# Swapping side chains on a minibinder against a PilZ domain-containing protein

The starting design was a 94-residue minibinder that sat against its target, a PilZ domain-containing protein from Deinococcus, using its first strand and second helix. All structures here were predicted, and every binding outcome was computed from them rather than measured.

Target sequence (possibly one domain of the protein): MLAMVLDQESQRFVVGVQAAYIEPSIELIGVRVELCAWSNLTLMAEVENQGHATVDQLPSELSDICEFEMQPNGSIRVAGFLRQAYGWCEMTFQNPKMAVEYCHENS

Starting binder: SDYDASFRLIAVLPGSEAEARAAIEDFADRLRRTARERGLAEGLLIEVRVRPSKRPGHPIGAADIYMELPKALAIMRALLDVFARFLREVRARD

Predicted starting complex, target first:
């Protein structure tokens, strides 16, 4: 299960996952990722009958994160499917800070 | 200031606080070796902490790893693999 909070005013994005797919075969449980203090954030999502477009706010939270990578220009792209309508969504963070926490199930 | 990325491992470890500290410090040494093998050891900082828990003989160990963001993303899979192997070893002793 994916849980996320995006607060554009405080520049804080937190996502927690019960399982994370790490290529090739490692599945991690209890991973929390935080991005913060970015200089700019661009949101793109499937807009009804208009295709993939820039939006001011996400239509819903993500149900899946499929891509989490640094772009050639140094930004971080987080992309996946929205919970509602299951549309493709991309978030591009410029110059963020990142913190990752891994908690073993017995901790 | 130079660190814009961090990783934190938190785990309940069997044994005394001294034994848990030794285990976590060995884990930190493995991380350093992994980073060196990939040419990513410069600017790497690892801090280890151990504290008691509610359950005697099961202290809580934590490792905080700080690095620059591009290096963090480049080593993320390898670092999490070392985490998984360490936790597997801990479970085998339990």
């Amino acid at each position: 299960m994916l849980a996320m909070v995006l607060d554009q005013e405080s520049q804080r994005f937190v996502v927690g996952v019960q399982a994370a797919y790490i290529e090739p075969s490692i599945e991690l449980i209890g991973v929390r990722v935080e991005l913060c203090a970015w200089s700019n954030l661009t949101l793109m999502a499937e807009v009804e009958n208009q295709g993939h477009a820039t939006v001011d706010q996400l239509p819903s939270e993500l149900s899946d994160i499929c891509e989490f990578e640094m772009q050639p220009n140094g930004s971080i792209r987080v992309a996946g499917f929205l919970r509602q309508a299951y549309g493709w969504c991309e978030m591009t963070f410029q110059n963020p800070k990142m913190a990752v926490e891994y908690c073993h199930e017995n901790s | 200031s130079d660190y814009d990325a961090s990783f934190r491992l938190i785990a309940v470890l069997p044994g005394s606080e001294a034994e848990a500290r030794a285990a976590i410090e060995d884990f930190a040494d493995r991380l350093r070796r992994t980073a060196r093998e990939r040419g990513l050891a410069e600017g790497l900082l690892i801090e280890v902490r151990v504290r008691p828990s509610k359950r005697p003989g099961h202290p809580i160990g934590a490792a905080d790893i700080y690095m620059e963001l591009p290096k963090a993303l480049a080593i993320m899979r390898a670092l999490l693999d070392v985490f998984a192997r360490f936790l597997r070893e801990v479970r085998a002793r339990d």

The binder's strand paired with a target strand, with backbone hydrogen bonds running from Asp4, Ser6, Arg8 and Ile10 to target Met98, Val100, Tyr102 and His104. On the helix, Leu69, Pro70, Leu73 and Met76 covered a greasy patch formed by target Phe68, Met70, Ile76, Pro96 and Met98. Further along, binder Phe83 and Leu87 rested against target Tyr102.

Each mutant was built from and compared with the best design so far, which I call the template.

## P70S

For P70S, the predicted outcome was a large loss of affinity. Binder Pro70 had leaned on target Met70, and with serine there the binder could not be placed reliably. A small hydroxyl group is probably a poor substitute for a nonpolar ring beside methionine.

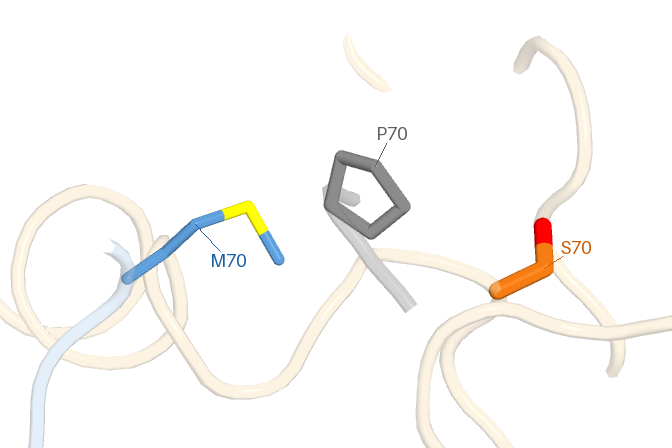
P70S overlaid on the template's pose beside target Met70, with the old side chain gray, the new one orange and target residues blue. Here and below, any dashes link polar atoms that lie close in one sampled model; only those that persist from model to model count as bonds in the text.

## A72D, M76S and F83D

The mutant carrying A72D, M76S and F83D was predicted to bind far less avidly than the template. On the binder's helix, Ala72 had grazed target Met98, Met76 had packed against it, and Phe83 had met target Tyr102. No dependable complex emerged. Making a nonpolar face polar and charged plausibly explains this, though no single swap can be blamed.

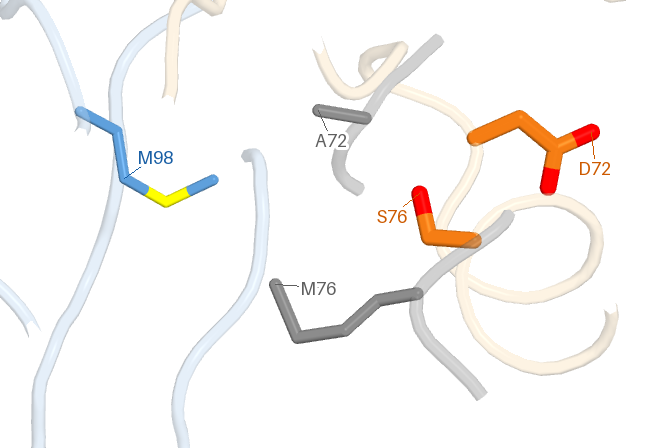
M76S and A72D overlaid on the template's pose near target Met98.

## D4I

With D4I, the binder's modelled hold on the target loosened sharply. Asp4, early in the binder's strand, had touched target Lys97 and made a backbone hydrogen bond to target Met98. The mutant's placement was uncertain. An acid may suit the neighboring lysine better than isoleucine does, although no salt bridge had been seen there.

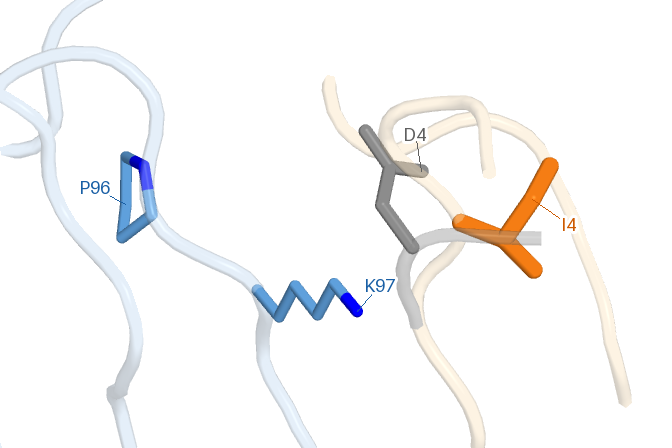
D4I with target Pro96 and Lys97.

## L69S

The prediction was that L69S weakened binding. Leu69 on the binder's helix had nestled among target Met70, Ile76, Pro96 and Met98. Serine is presumably too short and polar to fill that space, and the mutant had no well-defined docking.

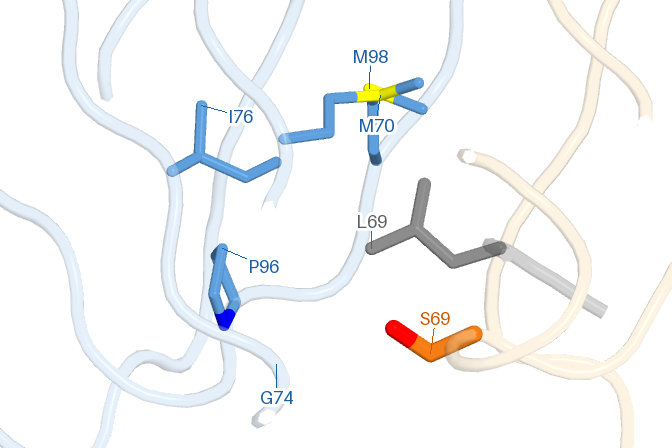
L69S among target Met70, Gly74, Ile76, Pro96 and Met98.

## L73W

Against the template, L73W won on predicted binding. Binder Leu73 had contacted target Phe68, Met70, Ile76 and Met98, and tryptophan exchanged Ile76 for Glu69 while keeping the rest. Elsewhere, binder Ile10 picked up target Cys103 and binder Ala5 left target Met98. A broad aromatic ring may cover this patch more fully than leucine. This mutant became the template.

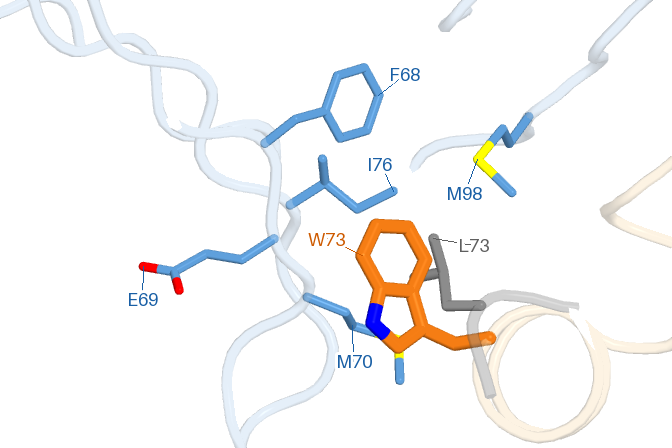
L73W with target Phe68, Glu69, Met70, Ile76 and Met98.

## F7H

For F7H, the computed result was a gain of affinity. Phe7 on the binder's strand had lain against target Val100. Histidine kept that contact and also reached target Tyr102, packing against it and forming a hydrogen bond, so a ring with polar atoms seems to suit the spot. Binder Ala5, Phe83 and Ala84 also gained contacts with target Met98, Ile29 and Tyr21, respectively. The swap was carried forward.

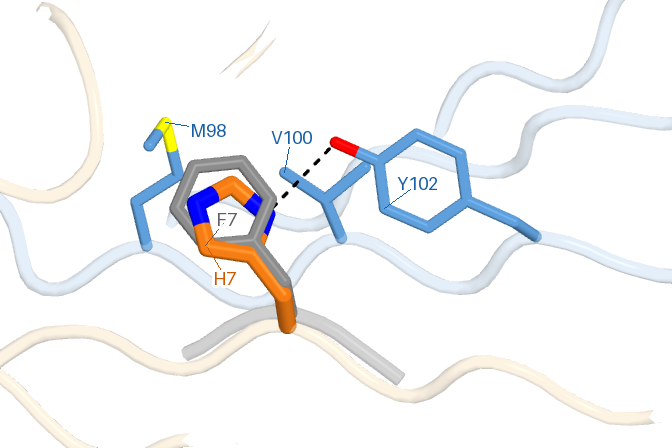
F7H with target Met98, Val100 and Tyr102.

## W73F, M76A and R91E

The mutant combining W73F, M76A and R91E was expected to bind more avidly than the template. On the helix, Phe73 touched the same target residues as Trp73, which by then included Ile76, while Ala76 gave up the contact with target Met98. Binder Arg91 had made a hydrogen bond to target Ser25 and a salt bridge to target Glu27, whereas Glu91 hydrogen-bonded to target His104.

Along the strand, binder Arg8 gained a salt bridge to target Glu101, and binder Val12 gained a backbone hydrogen bond to target His104 and packing against Glu105. Binder Ala5 and Phe83 lost contacts. The longer strand pairing may have helped, but this mutant alone could not divide the credit. All three swaps entered the template.

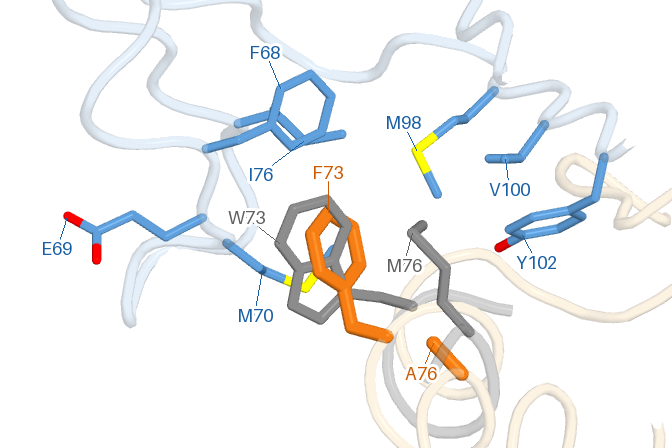
W73F and M76A with target residues including Phe68, Met70, Ile76 and Met98.

## F73Y

With F73Y, the predicted grip became much looser. Binder Phe73 had sat on the patch around target Phe68, Met70, Ile76 and Met98, and one added hydroxyl left no trustworthy pose. Since the larger tryptophan had fitted earlier, I suspect the trouble was a polar tip in greasy surroundings more than overall bulk.

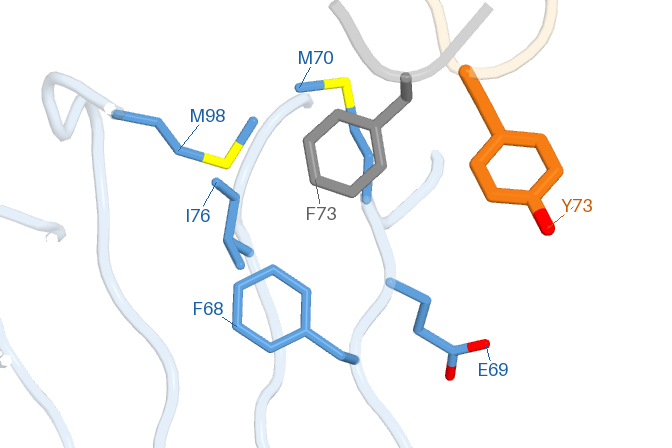
F73Y overlaid on the template's pose with target Phe68, Glu69, Met70, Ile76 and Met98.

## I10L

I10L left computed binding about unchanged. Like isoleucine, leucine on the binder's strand touched target Glu101 and Cys103 and kept the backbone bonds to Tyr102 and His104. Binder Arg8 lost its salt bridge, and Val12 its links to target His104 and Glu105, which suggests those extras were dispensable. The template kept Ile10.

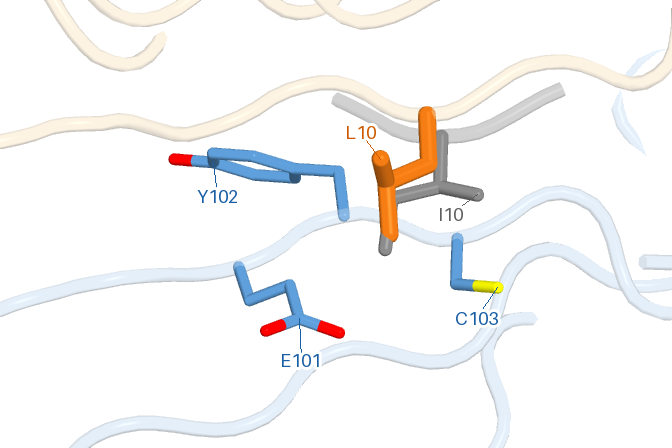
I10L with target Glu101, Tyr102 and Cys103.

## L80R

L80R roughly tied with the template on predicted binding. Leu80 on the binder's helix had packed against target Ile22 and Tyr102, while arginine found no lasting partner. The contacts do not explain why that loss cost so little. Leu80 stayed.

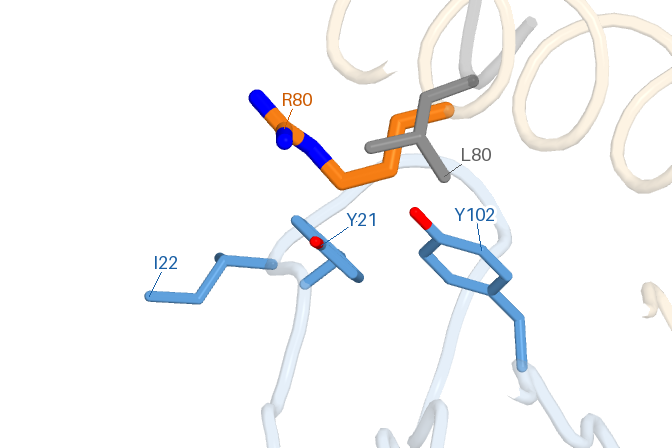
L80R with target Tyr21, Ile22 and Tyr102.

## E91R

For E91R, the prediction was a steep drop in affinity. The swap removed the binder glutamate that had hydrogen-bonded to target His104, and no convincing complex formed. This reversal isolated one of the three earlier swaps and showed that Glu91 mattered in this template. Earlier templates had docked with Arg91, so the penalty apparently depended on the rest of the helix.

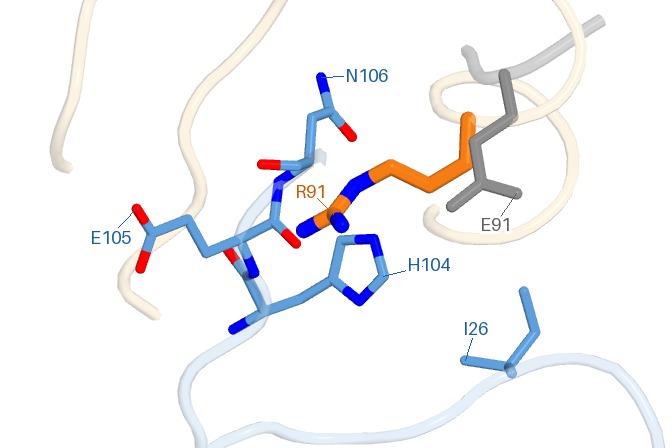
E91R overlaid on the template's pose with target Ile26, His104, Glu105 and Asn106.

## P70L

The P70L mutant was expected to bind much less avidly than the template. Binder Pro70 had still rested on target Met70, and leucine, like serine, left the docking unresolved. With both a polar and a greasy replacement faring badly, proline's compact shape or backbone constraint was probably what counted.

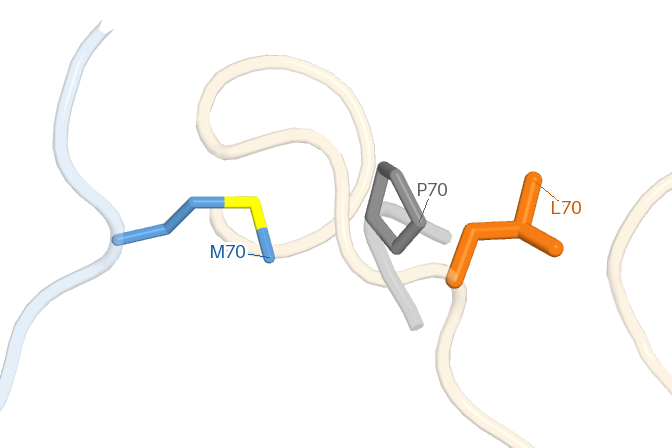
P70L overlaid on the template's pose beside target Met70.

## S6R

With S6R, the modelled hold was essentially unchanged. Binder position 6 bonded to target Met98 and Val100 through its backbone, which arginine did equally well, so the side chain seemed to matter little. Only the contact between binder Val12 and target Glu105 disappeared. The swap was not kept.

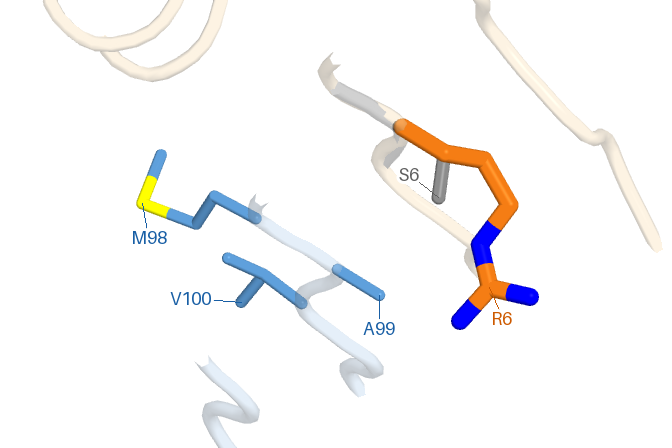
S6R with target Met98, Ala99 and Val100.

## I10R

I10R was predicted to weaken binding greatly. Besides its backbone bonds, binder Ile10 had packed against target Glu101 and Cys103, and the arginine mutant had no reliable placement. Given that leucine was tolerated, this site appears to want an aliphatic side chain, despite the nearby acid.

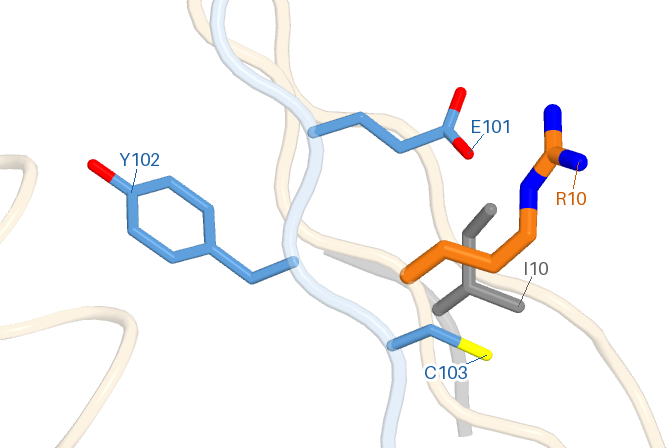
I10R overlaid on the template's pose with target Glu101, Tyr102 and Cys103.

## A72I, A84G and E91V

Together, A72I, A84G and E91V lost heavily to the template on computed binding. Binder Ala72 had only brushed target Met98, Ala84 had fitted against target Ile22 and Glu23, and Glu91 had bonded to target His104. The mutant settled into no clear pose. Losing Glu91 would fit the E91R result, but glycine could also have loosened the helix, or isoleucine crowded it.

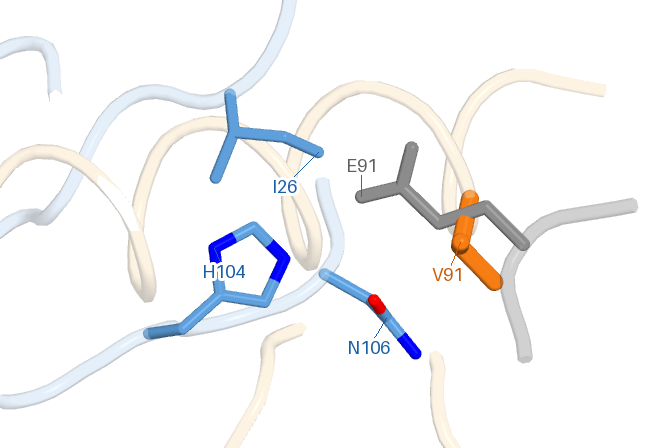
E91V overlaid on the template's pose with target Ile26, His104 and Asn106.

## L69M

For L69M, the predicted outcome was no real change in affinity. Binder Met69 kept target Met70, Pro96 and Met98 and traded Ile76 for Lys97, while binder Arg8 lost its salt bridge. Set beside L69S, this suggests that nonpolar bulk mattered more than exact shape. Leu69 remained.

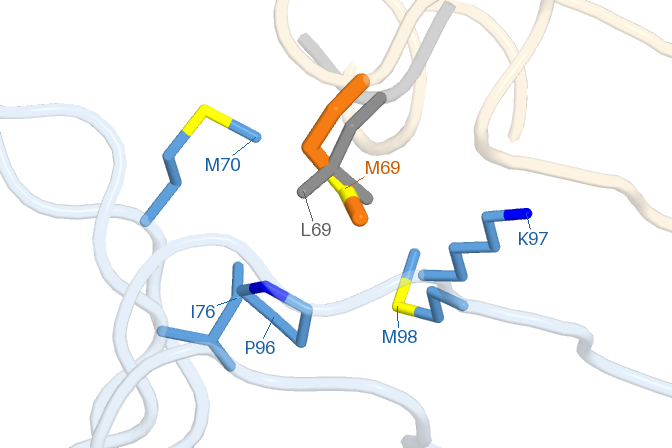
L69M with target Met70, Ile76, Pro96, Lys97 and Met98.

## R88E

The R88E mutant was expected to bind about as well as the template. Arg88 on the binder's helix had formed a salt bridge with target Glu23 and touched target Ile26. Glutamate kept only the packing, and the Arg8 salt bridge went too. Neither charge pair seemed to contribute much, perhaps because water competes for them. The swap was not adopted.

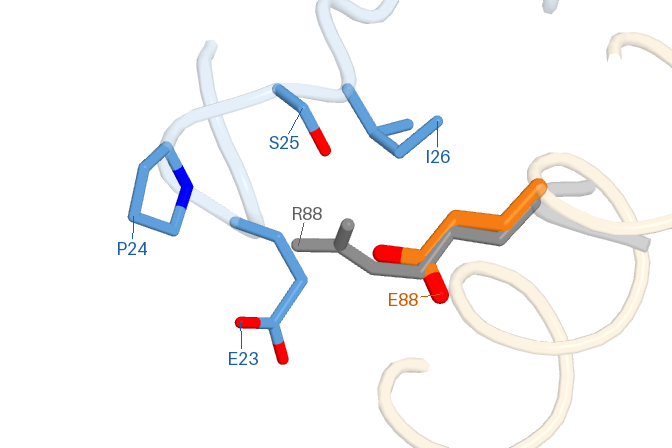
R88E with target Glu23, Pro24, Ser25 and Ile26.

## The best design and what the target wants

The best design came from the W73F, M76A and R91E mutant and differed from the start by F7H, L73F, M76A and R91E. Its predicted binding was far better than the starting design's, and its interface was modelled with confidence.

Final binder: SDYDASHRLIAVLPGSEAEARAAIEDFADRLRRTARERGLAEGLLIEVRVRPSKRPGHPIGAADIYMELPKAFAIARALLDVFARFLREVEARD

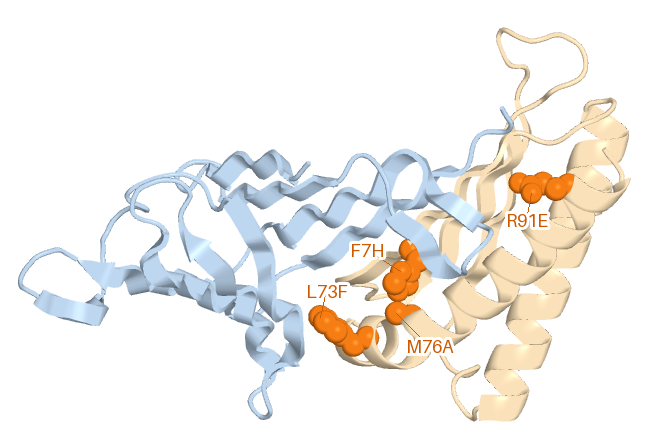
The final complex, with the target pale blue, the binder pale orange and side chains that differ from the start as orange spheres.

The predictions favor a binder strand paired along target Met98 to His104. On that strand they favor histidine at position 7, reaching target Tyr102, and isoleucine or leucine at 10, and they prefer aspartate to isoleucine at 4. Over the patch around target Met70 and Met98, they favor leucine or methionine at binder position 69, proline at 70 and phenylalanine or tryptophan at 73. In the final helix they also favor glutamate at 91, facing target His104.

Binder positions 6, 80 and 88 each tolerated a very different side chain. What the predictions argue against is replacing Pro70, putting serine at 69, tyrosine at 73 or arginine at 10, and making the helix's nonpolar face broadly polar.